Student: What is the target, and where does the binder sit?

Tutor: It is a DUF6673 domain-containing protein from Eubacteriales. The binder, a nanobody, is modelled against a largely helical surface that mixes hydrophobic and acidic side chains. All structures and binding effects here are computed, not measured.

Student: Numbering runs sequentially along each chain, without an antibody scheme.

The target is: MSLWKWNNVELEVDMEDAEFLERYEAAFKKMGETEKTLQKTGSQSEIVKEFCKMFYDLFDDLFGDGTGDQLFTGKMNSRICEECYDSFLAECQKGILAAAERRNNRMNKFRPNRQQRRKTGK

The starting nanobody is: EVQLVESGGGLVQPGRSLTLSCAASGFYFTIYGMGWYRQAPGKQRELVAAINSVFSYYADSVKGRFTISRDNAKNSIYLQMNSLRPEDTALYYCARRLILGNDDNAVWGQGTQVTVSS

Would changing the binder's phenylalanine 27 to tryptophan and tyrosine 28 to asparagine, both in CDR1, give a preferred design?

Tutor: No, the start is predicted to bind far better and remains the incumbent, our best so far. Its Phe27 only grazes target Glu35, but Tyr28 lies against Glu35, Leu38 and Phe51. The variant has no reliable pose. Losing that ring may matter, though the paired substitutions cannot be separated.

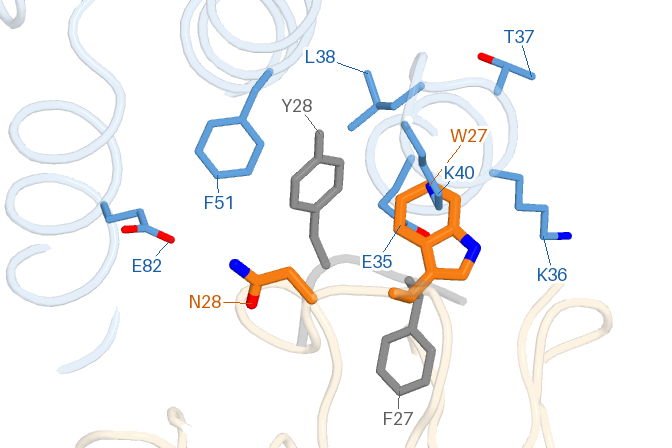
Phenylalanine 27 to tryptophan and tyrosine 28 to asparagine, overlaid on the earlier pose, with old side chains gray, new ones orange, and target residues including Glu35, Leu38 and Phe51 blue. Each close-up shows one of several predicted models, with close polar atoms joined by dashes; some don't hold up in repeat predictions, and the text doesn't count them.

Student: Which way does binding move with isoleucine 31 to threonine in CDR1 and serine 53 to glutamate in CDR2?

Tutor: Sharply downward, in the prediction. Binder Ile31 nestles among target Met31, Phe51, Met54, Phe55 and Tyr85, while Ser53 hydrogen-bonds to target Asp86. No dependable pose emerges, but threonine plausibly suits that oily pocket poorly, and glutamate could repel Asp86.

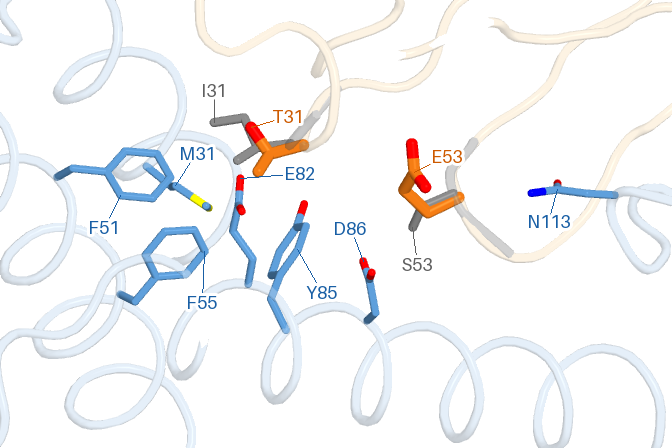
Isoleucine 31 to threonine and serine 53 to glutamate, overlaid on the earlier pose near target Met31, Tyr85 and Asp86.

Student: Does tyrosine 32 to arginine in CDR1, with asparagine 102 to tyrosine in CDR3, help or hurt?

Tutor: It hurts predicted binding greatly. Binder Tyr32 both rests against and hydrogen-bonds to target Glu35, while Asn102 hardly reaches target Glu25. Arginine offers a complementary charge, but the variant cannot be placed with confidence, so its contacts are unknown.

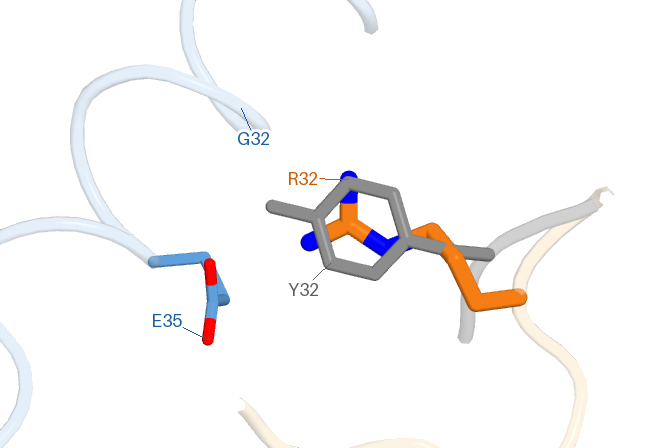
Tyrosine 32 to arginine, overlaid on the earlier pose near target Gly32 and Glu35.

Student: If I change valine 54 to tryptophan in CDR2 and leucine 98 to phenylalanine in CDR3, does binding go down?

Tutor: Yes, it is expected to drop steeply. Val54 touches target Asp86 and Ala90, and Leu98 meets target Phe28. The larger rings may crowd these helices, although the new pose is too uncertain to tell.

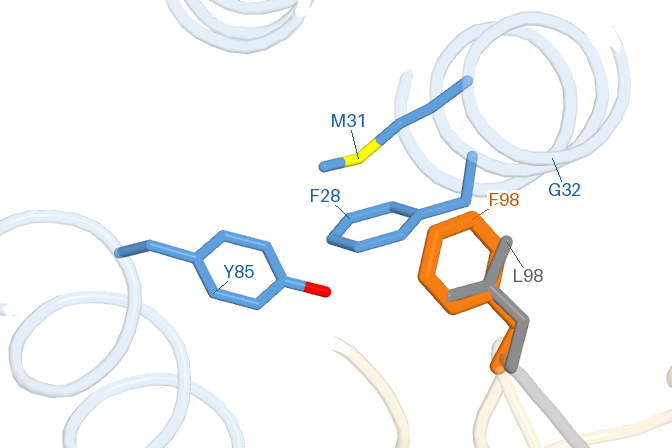
Leucine 98 to phenylalanine, beside target Phe28, Met31 and Gly32.

Student: Is isoleucine 99 to asparagine with glycine 101 to phenylalanine, both in CDR3, bad news?

Tutor: No, it is good news for predicted binding, and this becomes the incumbent. Position 99 gives up its packing against target Tyr24 and Phe28. However, where glycine had no lasting contact, Phe101 reaches target Met15, Leu21, Tyr24 and Ile96. The pose shifts, bringing binder Leu100 onto Tyr24 and taking Ile31 off target Phe51. Covering the new hydrophobic patch probably outweighs the losses.

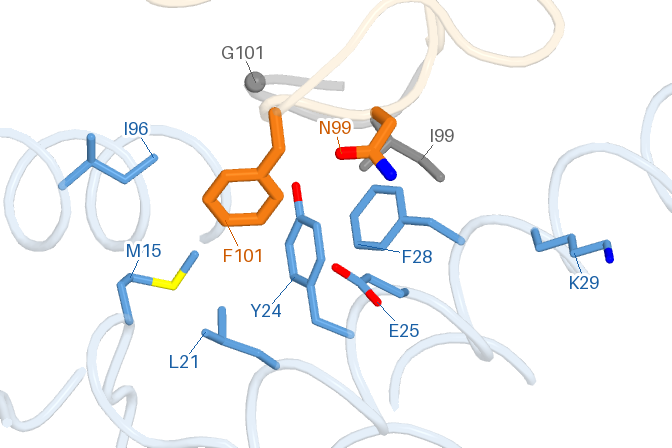
Isoleucine 99 to asparagine and glycine 101 to phenylalanine, near target Met15, Leu21, Tyr24 and Phe28.

Student: Does tyrosine 57 to isoleucine in CDR2, with asparagine 105 to aspartate in CDR3, lose or gain affinity?

Tutor: It gains a great deal of predicted affinity, and both substitutions are carried forward. Position 57 has no stable target contact before or after, and Asp105 newly brushes target Lys29. Charge attraction might contribute, but these contacts do not explain so large a gain.

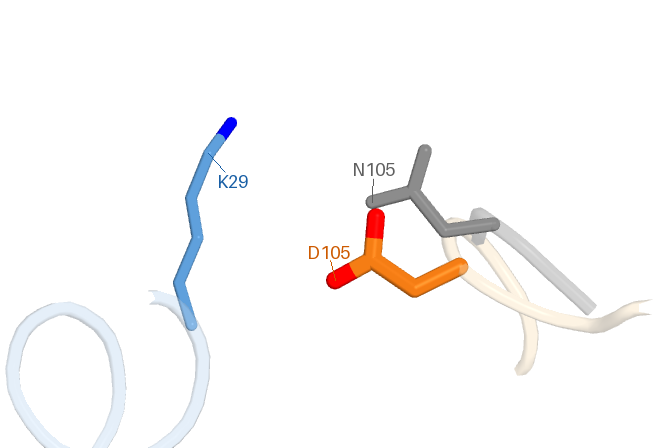
Asparagine 105 to aspartate, beside target Lys29.

Student: Would threonine 30 to proline in CDR1, with arginine 96 to leucine in CDR3, be preferred?

Tutor: No, the incumbent binds far better in the model. Pro30 loses threonine's hydrogen bond to target Glu82, and Leu96 loses arginine's faint contact with target Glu35. Binder Tyr28 picks up a bond to Glu82 but leaves target Leu38, Gln39 and Lys40, suggesting a disturbed CDR1.

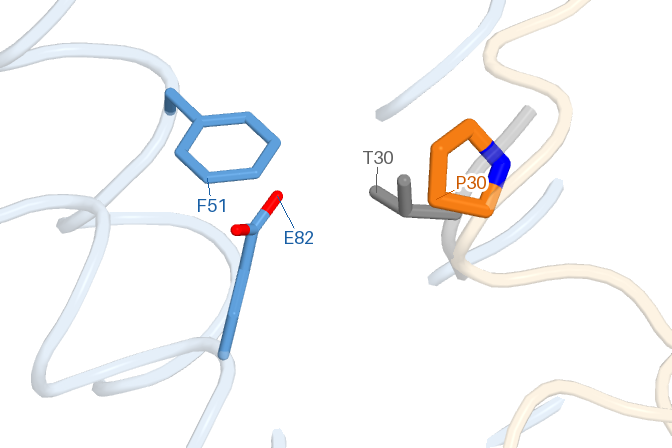
Threonine 30 to proline, beside target Phe51 and Glu82.

Student: What is the direction for threonine 30 to tyrosine with leucine 98 to phenylalanine?

Tutor: Downward: computed binding deteriorates. Tyr30 touches target Glu82 but hydrogen-bonds to Asp86 instead. Phe98 keeps leucine's contacts with target Phe28 and Met31 and adds Gly32. Meanwhile, binder Tyr28 loses target Gln39 and Lys40, so accommodating the rings may carry a cost elsewhere.

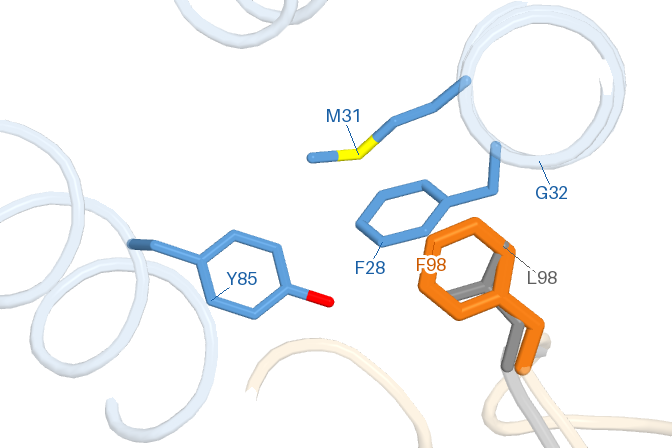
Leucine 98 to phenylalanine, near target Phe28, Met31 and Gly32.

Student: How do you rate tyrosine 28 to isoleucine with tyrosine 32 to arginine?

Tutor: It hurts badly, by prediction. Both binder tyrosines lie against target Glu35, and Tyr28 also covers Leu38, Lys40 and Phe51. Without them no convincing pose appears, perhaps because their broad rings help seat CDR1.

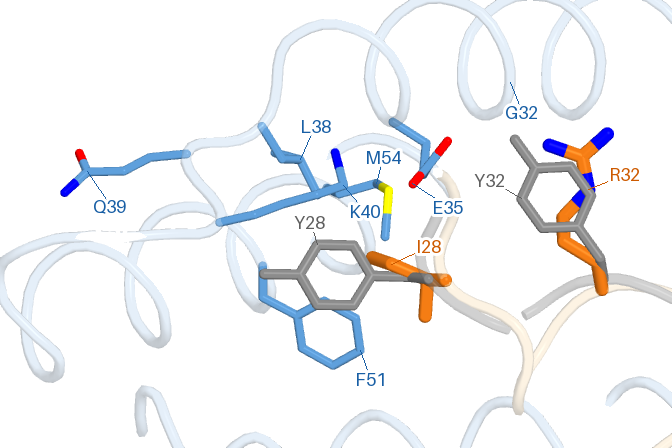
Tyrosine 28 to isoleucine and tyrosine 32 to arginine, overlaid on the earlier pose near target Glu35, Leu38 and Phe51.

Student: With leucine 100 to isoleucine and phenylalanine 101 to tyrosine in CDR3, does binding fall?

Tutor: Yes, modelled binding drops. Ile100 still touches target Tyr24 and Ile96 but loses the backbone hydrogen bond to Tyr24. Tyr101 gains a bond to the backbone of target Met15 while leaving Tyr24. A hydroxyl may be a poor trade in this hydrophobic patch.

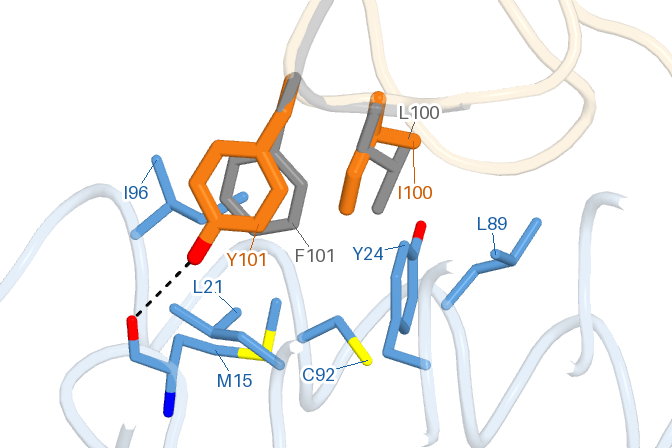
Leucine 100 to isoleucine and phenylalanine 101 to tyrosine, near target Met15, Tyr24 and Ile96.

Student: Is phenylalanine 55 to histidine in CDR2, with leucine 98 to tyrosine, bad news?

Tutor: Yes, very bad news for predicted binding. His55 retains the contact with target Gln93, but Tyr98 exchanges target Phe28 and Met31 for Gly32. Binder Tyr28 and Leu100 also lose hydrogen bonds, to target Gln39 and Tyr24 respectively. A ring at 98 again looks awkward.

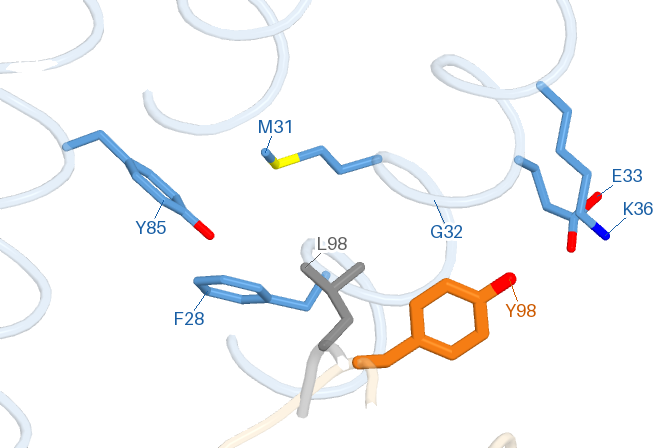
Leucine 98 to tyrosine, beside target Phe28, Met31 and Gly32.

Student: Is affinity lost or gained with leucine 98 to isoleucine and leucine 100 to methionine?

Tutor: Neither, as computed, so the incumbent stays. Ile98 keeps target Phe28 and swaps Met31 for Gly32. Met100 only skims target Tyr24, losing the backbone bond and Ile96, while binder Asn99 settles against Tyr24. The loop seems able to absorb these similarly sized substitutions.

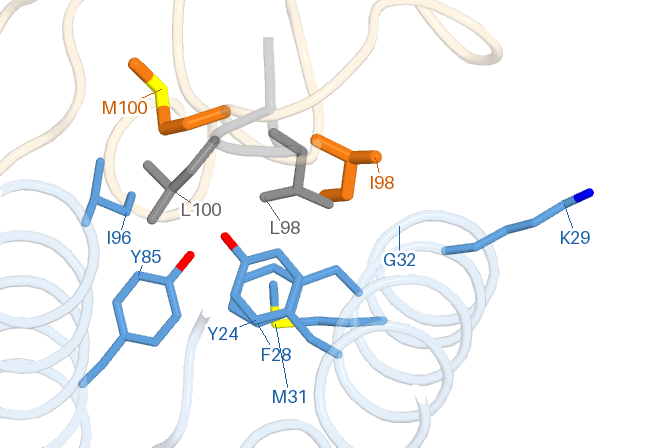
Leucine 98 to isoleucine and leucine 100 to methionine, near target Tyr24, Phe28 and Ile96.

Student: Would tyrosine 32 to lysine with valine 54 to tyrosine be favored over the incumbent?

Tutor: No, the incumbent is expected to bind far better. Its Tyr32 bonds to target Glu35, and Val54 fits against target Asp86, Leu89 and Ala90. The variant has no trustworthy pose, as in earlier rounds with a positive charge at 32 or bulk at 54.

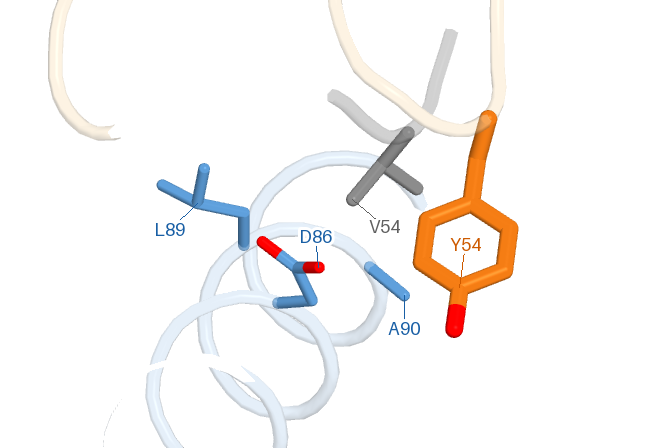
Valine 54 to tyrosine, overlaid on the earlier pose near target Asp86, Leu89 and Ala90.

Student: Which way does serine 53 to asparagine with phenylalanine 101 to leucine take binding?

Tutor: Upward: predicted binding improves, making this the incumbent. Asn53 rests against target Asp86 without serine's hydrogen bond. Leu101 keeps target Met15, Leu21, Tyr24 and Ile96 and adds Glu25, so that patch apparently needs no ring. Binder Asn102 gains a hydrogen bond to Glu25, while Leu100 loses its packing against Tyr24. Either substitution could supply the benefit.

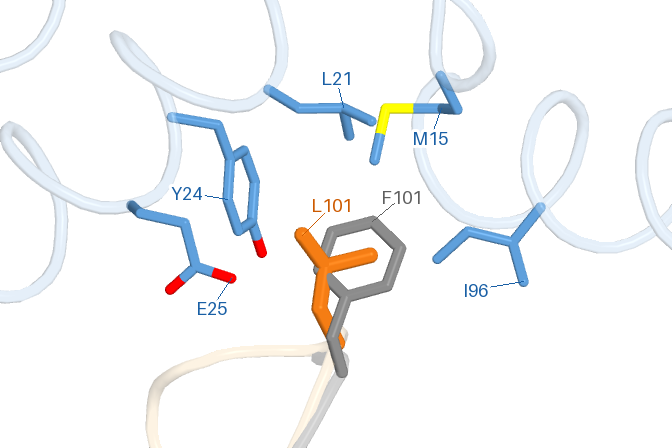
Phenylalanine 101 to leucine, among target Met15, Leu21, Tyr24, Glu25 and Ile96.

Student: Is isoleucine 31 to leucine with leucine 98 to isoleucine helpful, harmful or neutral?

Tutor: Harmful, according to the prediction. Leu31 keeps most of the pocket but misses target Phe51, which the incumbent's Ile31 touches. Ile98 still meets target Phe28 and Met31. These residues are isomers, so the position of the branch may affect the fit.

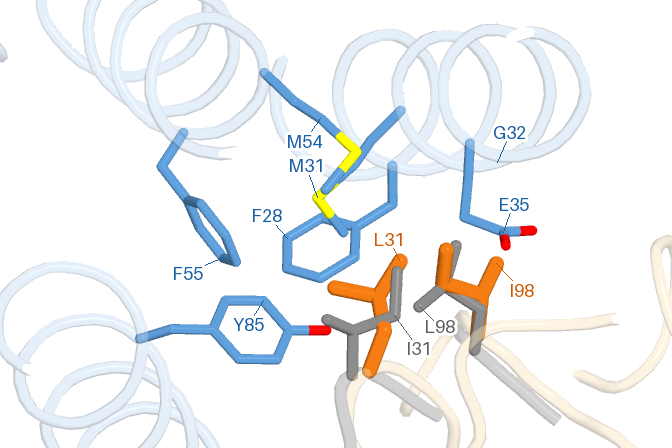
Isoleucine 31 to leucine and leucine 98 to isoleucine, near target Phe28, Met31, Phe55 and Tyr85.

Student: If I introduce tyrosine 28 to arginine and tyrosine 32 to arginine, does binding go down?

Tutor: Yes, it drops heavily in the model. Arg32 forms a salt bridge with target Glu35, but Arg28 loses tyrosine's packing against Glu35 and Leu38. Binder Ile31 also loses target Met31, Glu35 and Met54. The charge pair apparently cannot repay that lost packing.

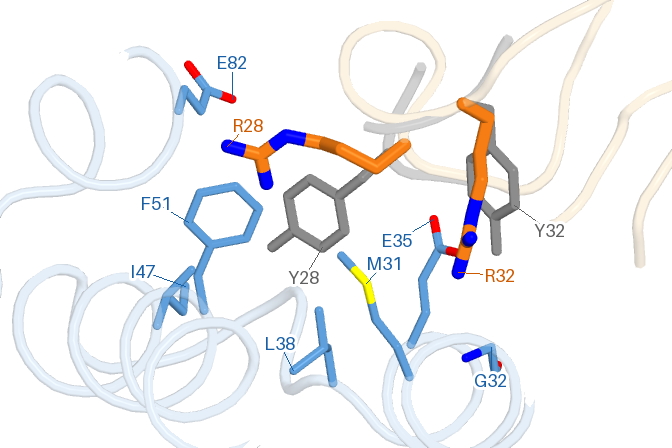
Tyrosine 28 to arginine and tyrosine 32 to arginine, near target Glu35, Leu38 and Phe51.

Student: Is phenylalanine 55 to glycine with leucine 100 to isoleucine bad news?

Tutor: Neither good nor bad for predicted binding, and the incumbent stays. Gly55 nearly loses contact with target Gln93. Ile100 keeps target Ile96 and the backbone bond to Tyr24, trading Leu89 for packing against Tyr24 and Cys92. The ring at 55 seems dispensable, unless Ile100 compensates.

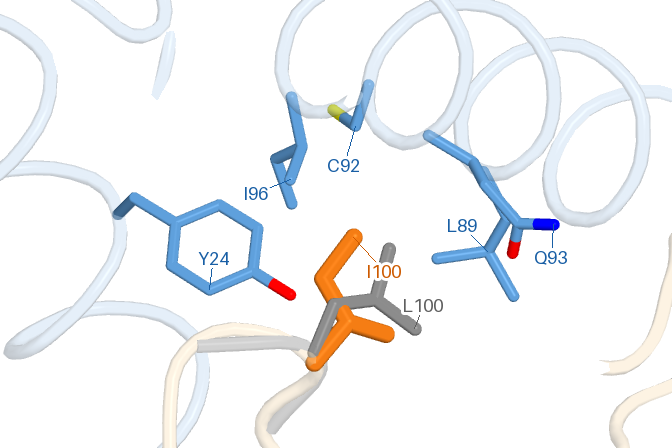
Leucine 100 to isoleucine, beside target Tyr24, Cys92 and Ile96.

Student: Does phenylalanine 27 to tyrosine with threonine 30 to valine lose or gain affinity?

Tutor: It loses predicted affinity. Tyr27 remains peripheral, grazing target Glu35 and Lys40. Val30 resembles threonine in shape and still touches target Glu82, but cannot hydrogen-bond to it. The missing hydroxyl is a plausible cause.

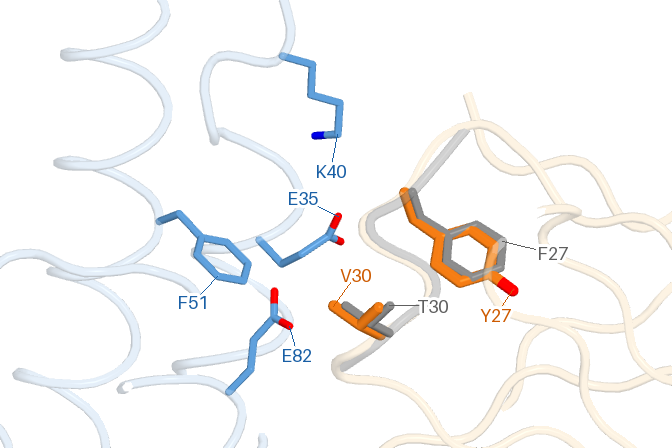
Phenylalanine 27 to tyrosine and threonine 30 to valine, near target Glu35, Lys40 and Glu82.

Student: Would tyrosine 28 to tryptophan with tyrosine 32 to arginine be preferred?

Tutor: No, the incumbent is predicted to bind far better. Trp28 preserves tyrosine's contacts and adds target Ile47, and Arg32 forms a salt bridge with target Glu35. Yet binder Ile31 again loses target Met31, Glu35 and Met54. The same loss with different residues at 28 casts suspicion on Arg32.

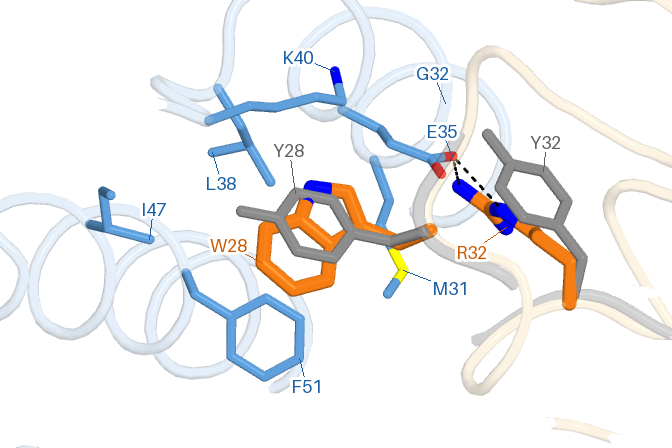
Tyrosine 28 to tryptophan and tyrosine 32 to arginine, near target Glu35, Leu38 and Ile47.

Student: Which design is best overall?

Tutor: The incumbent, predicted to bind far better than the start. It carries serine 53 to asparagine, tyrosine 57 to isoleucine, isoleucine 99 to asparagine, glycine 101 to leucine and asparagine 105 to aspartate, and its interface is modelled with confidence.

Its sequence is: EVQLVESGGGLVQPGRSLTLSCAASGFYFTIYGMGWYRQAPGKQRELVAAINNVFSIYADSVKGRFTISRDNAKNSIYLQMNSLRPEDTALYYCARRLNLLNDDDAVWGQGTQVTVSS

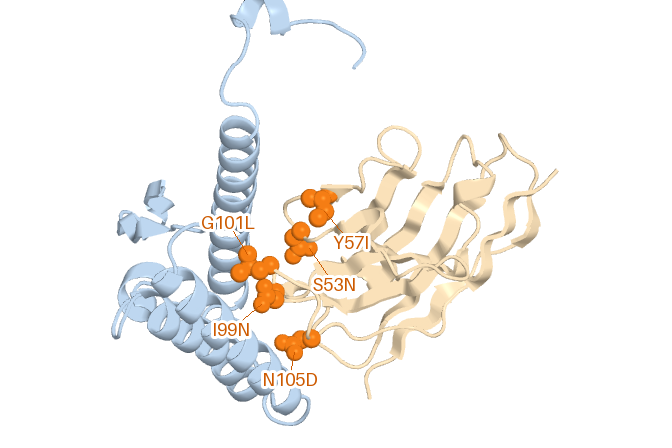
The final complex, with the target pale blue, the binder pale orange, and side chains that differ from the start as orange spheres.

Student: What does this target want from a binder?

Tutor: The substitutions come in pairs, so individual preferences are inferences. In CDR1, the predictions favor Tyr28 against target Leu38 and Phe51, the Thr30 hydroxyl for target Glu82, Ile31 in the hydrophobic pocket, and Tyr32 on target Glu35. In CDR2, they favor neutral Asn53 and compact Val54 beside target Asp86.

In CDR3, they favor aliphatic side chains at 98 against target Phe28 and at 100 near target Tyr24, with some latitude in shape. Position 101 suits a nonpolar residue such as leucine covering target Met15, Leu21 and Ile96, while Asn99 and Asn102 hydrogen-bond to target Glu25. Binder Ile57 and Asp105 are worth keeping together, though their benefit is unexplained.

The predictions argue against a positive charge at 32, an acid at 53, rings at 54 or 98, and new polar contacts that come at the expense of hydrophobic packing.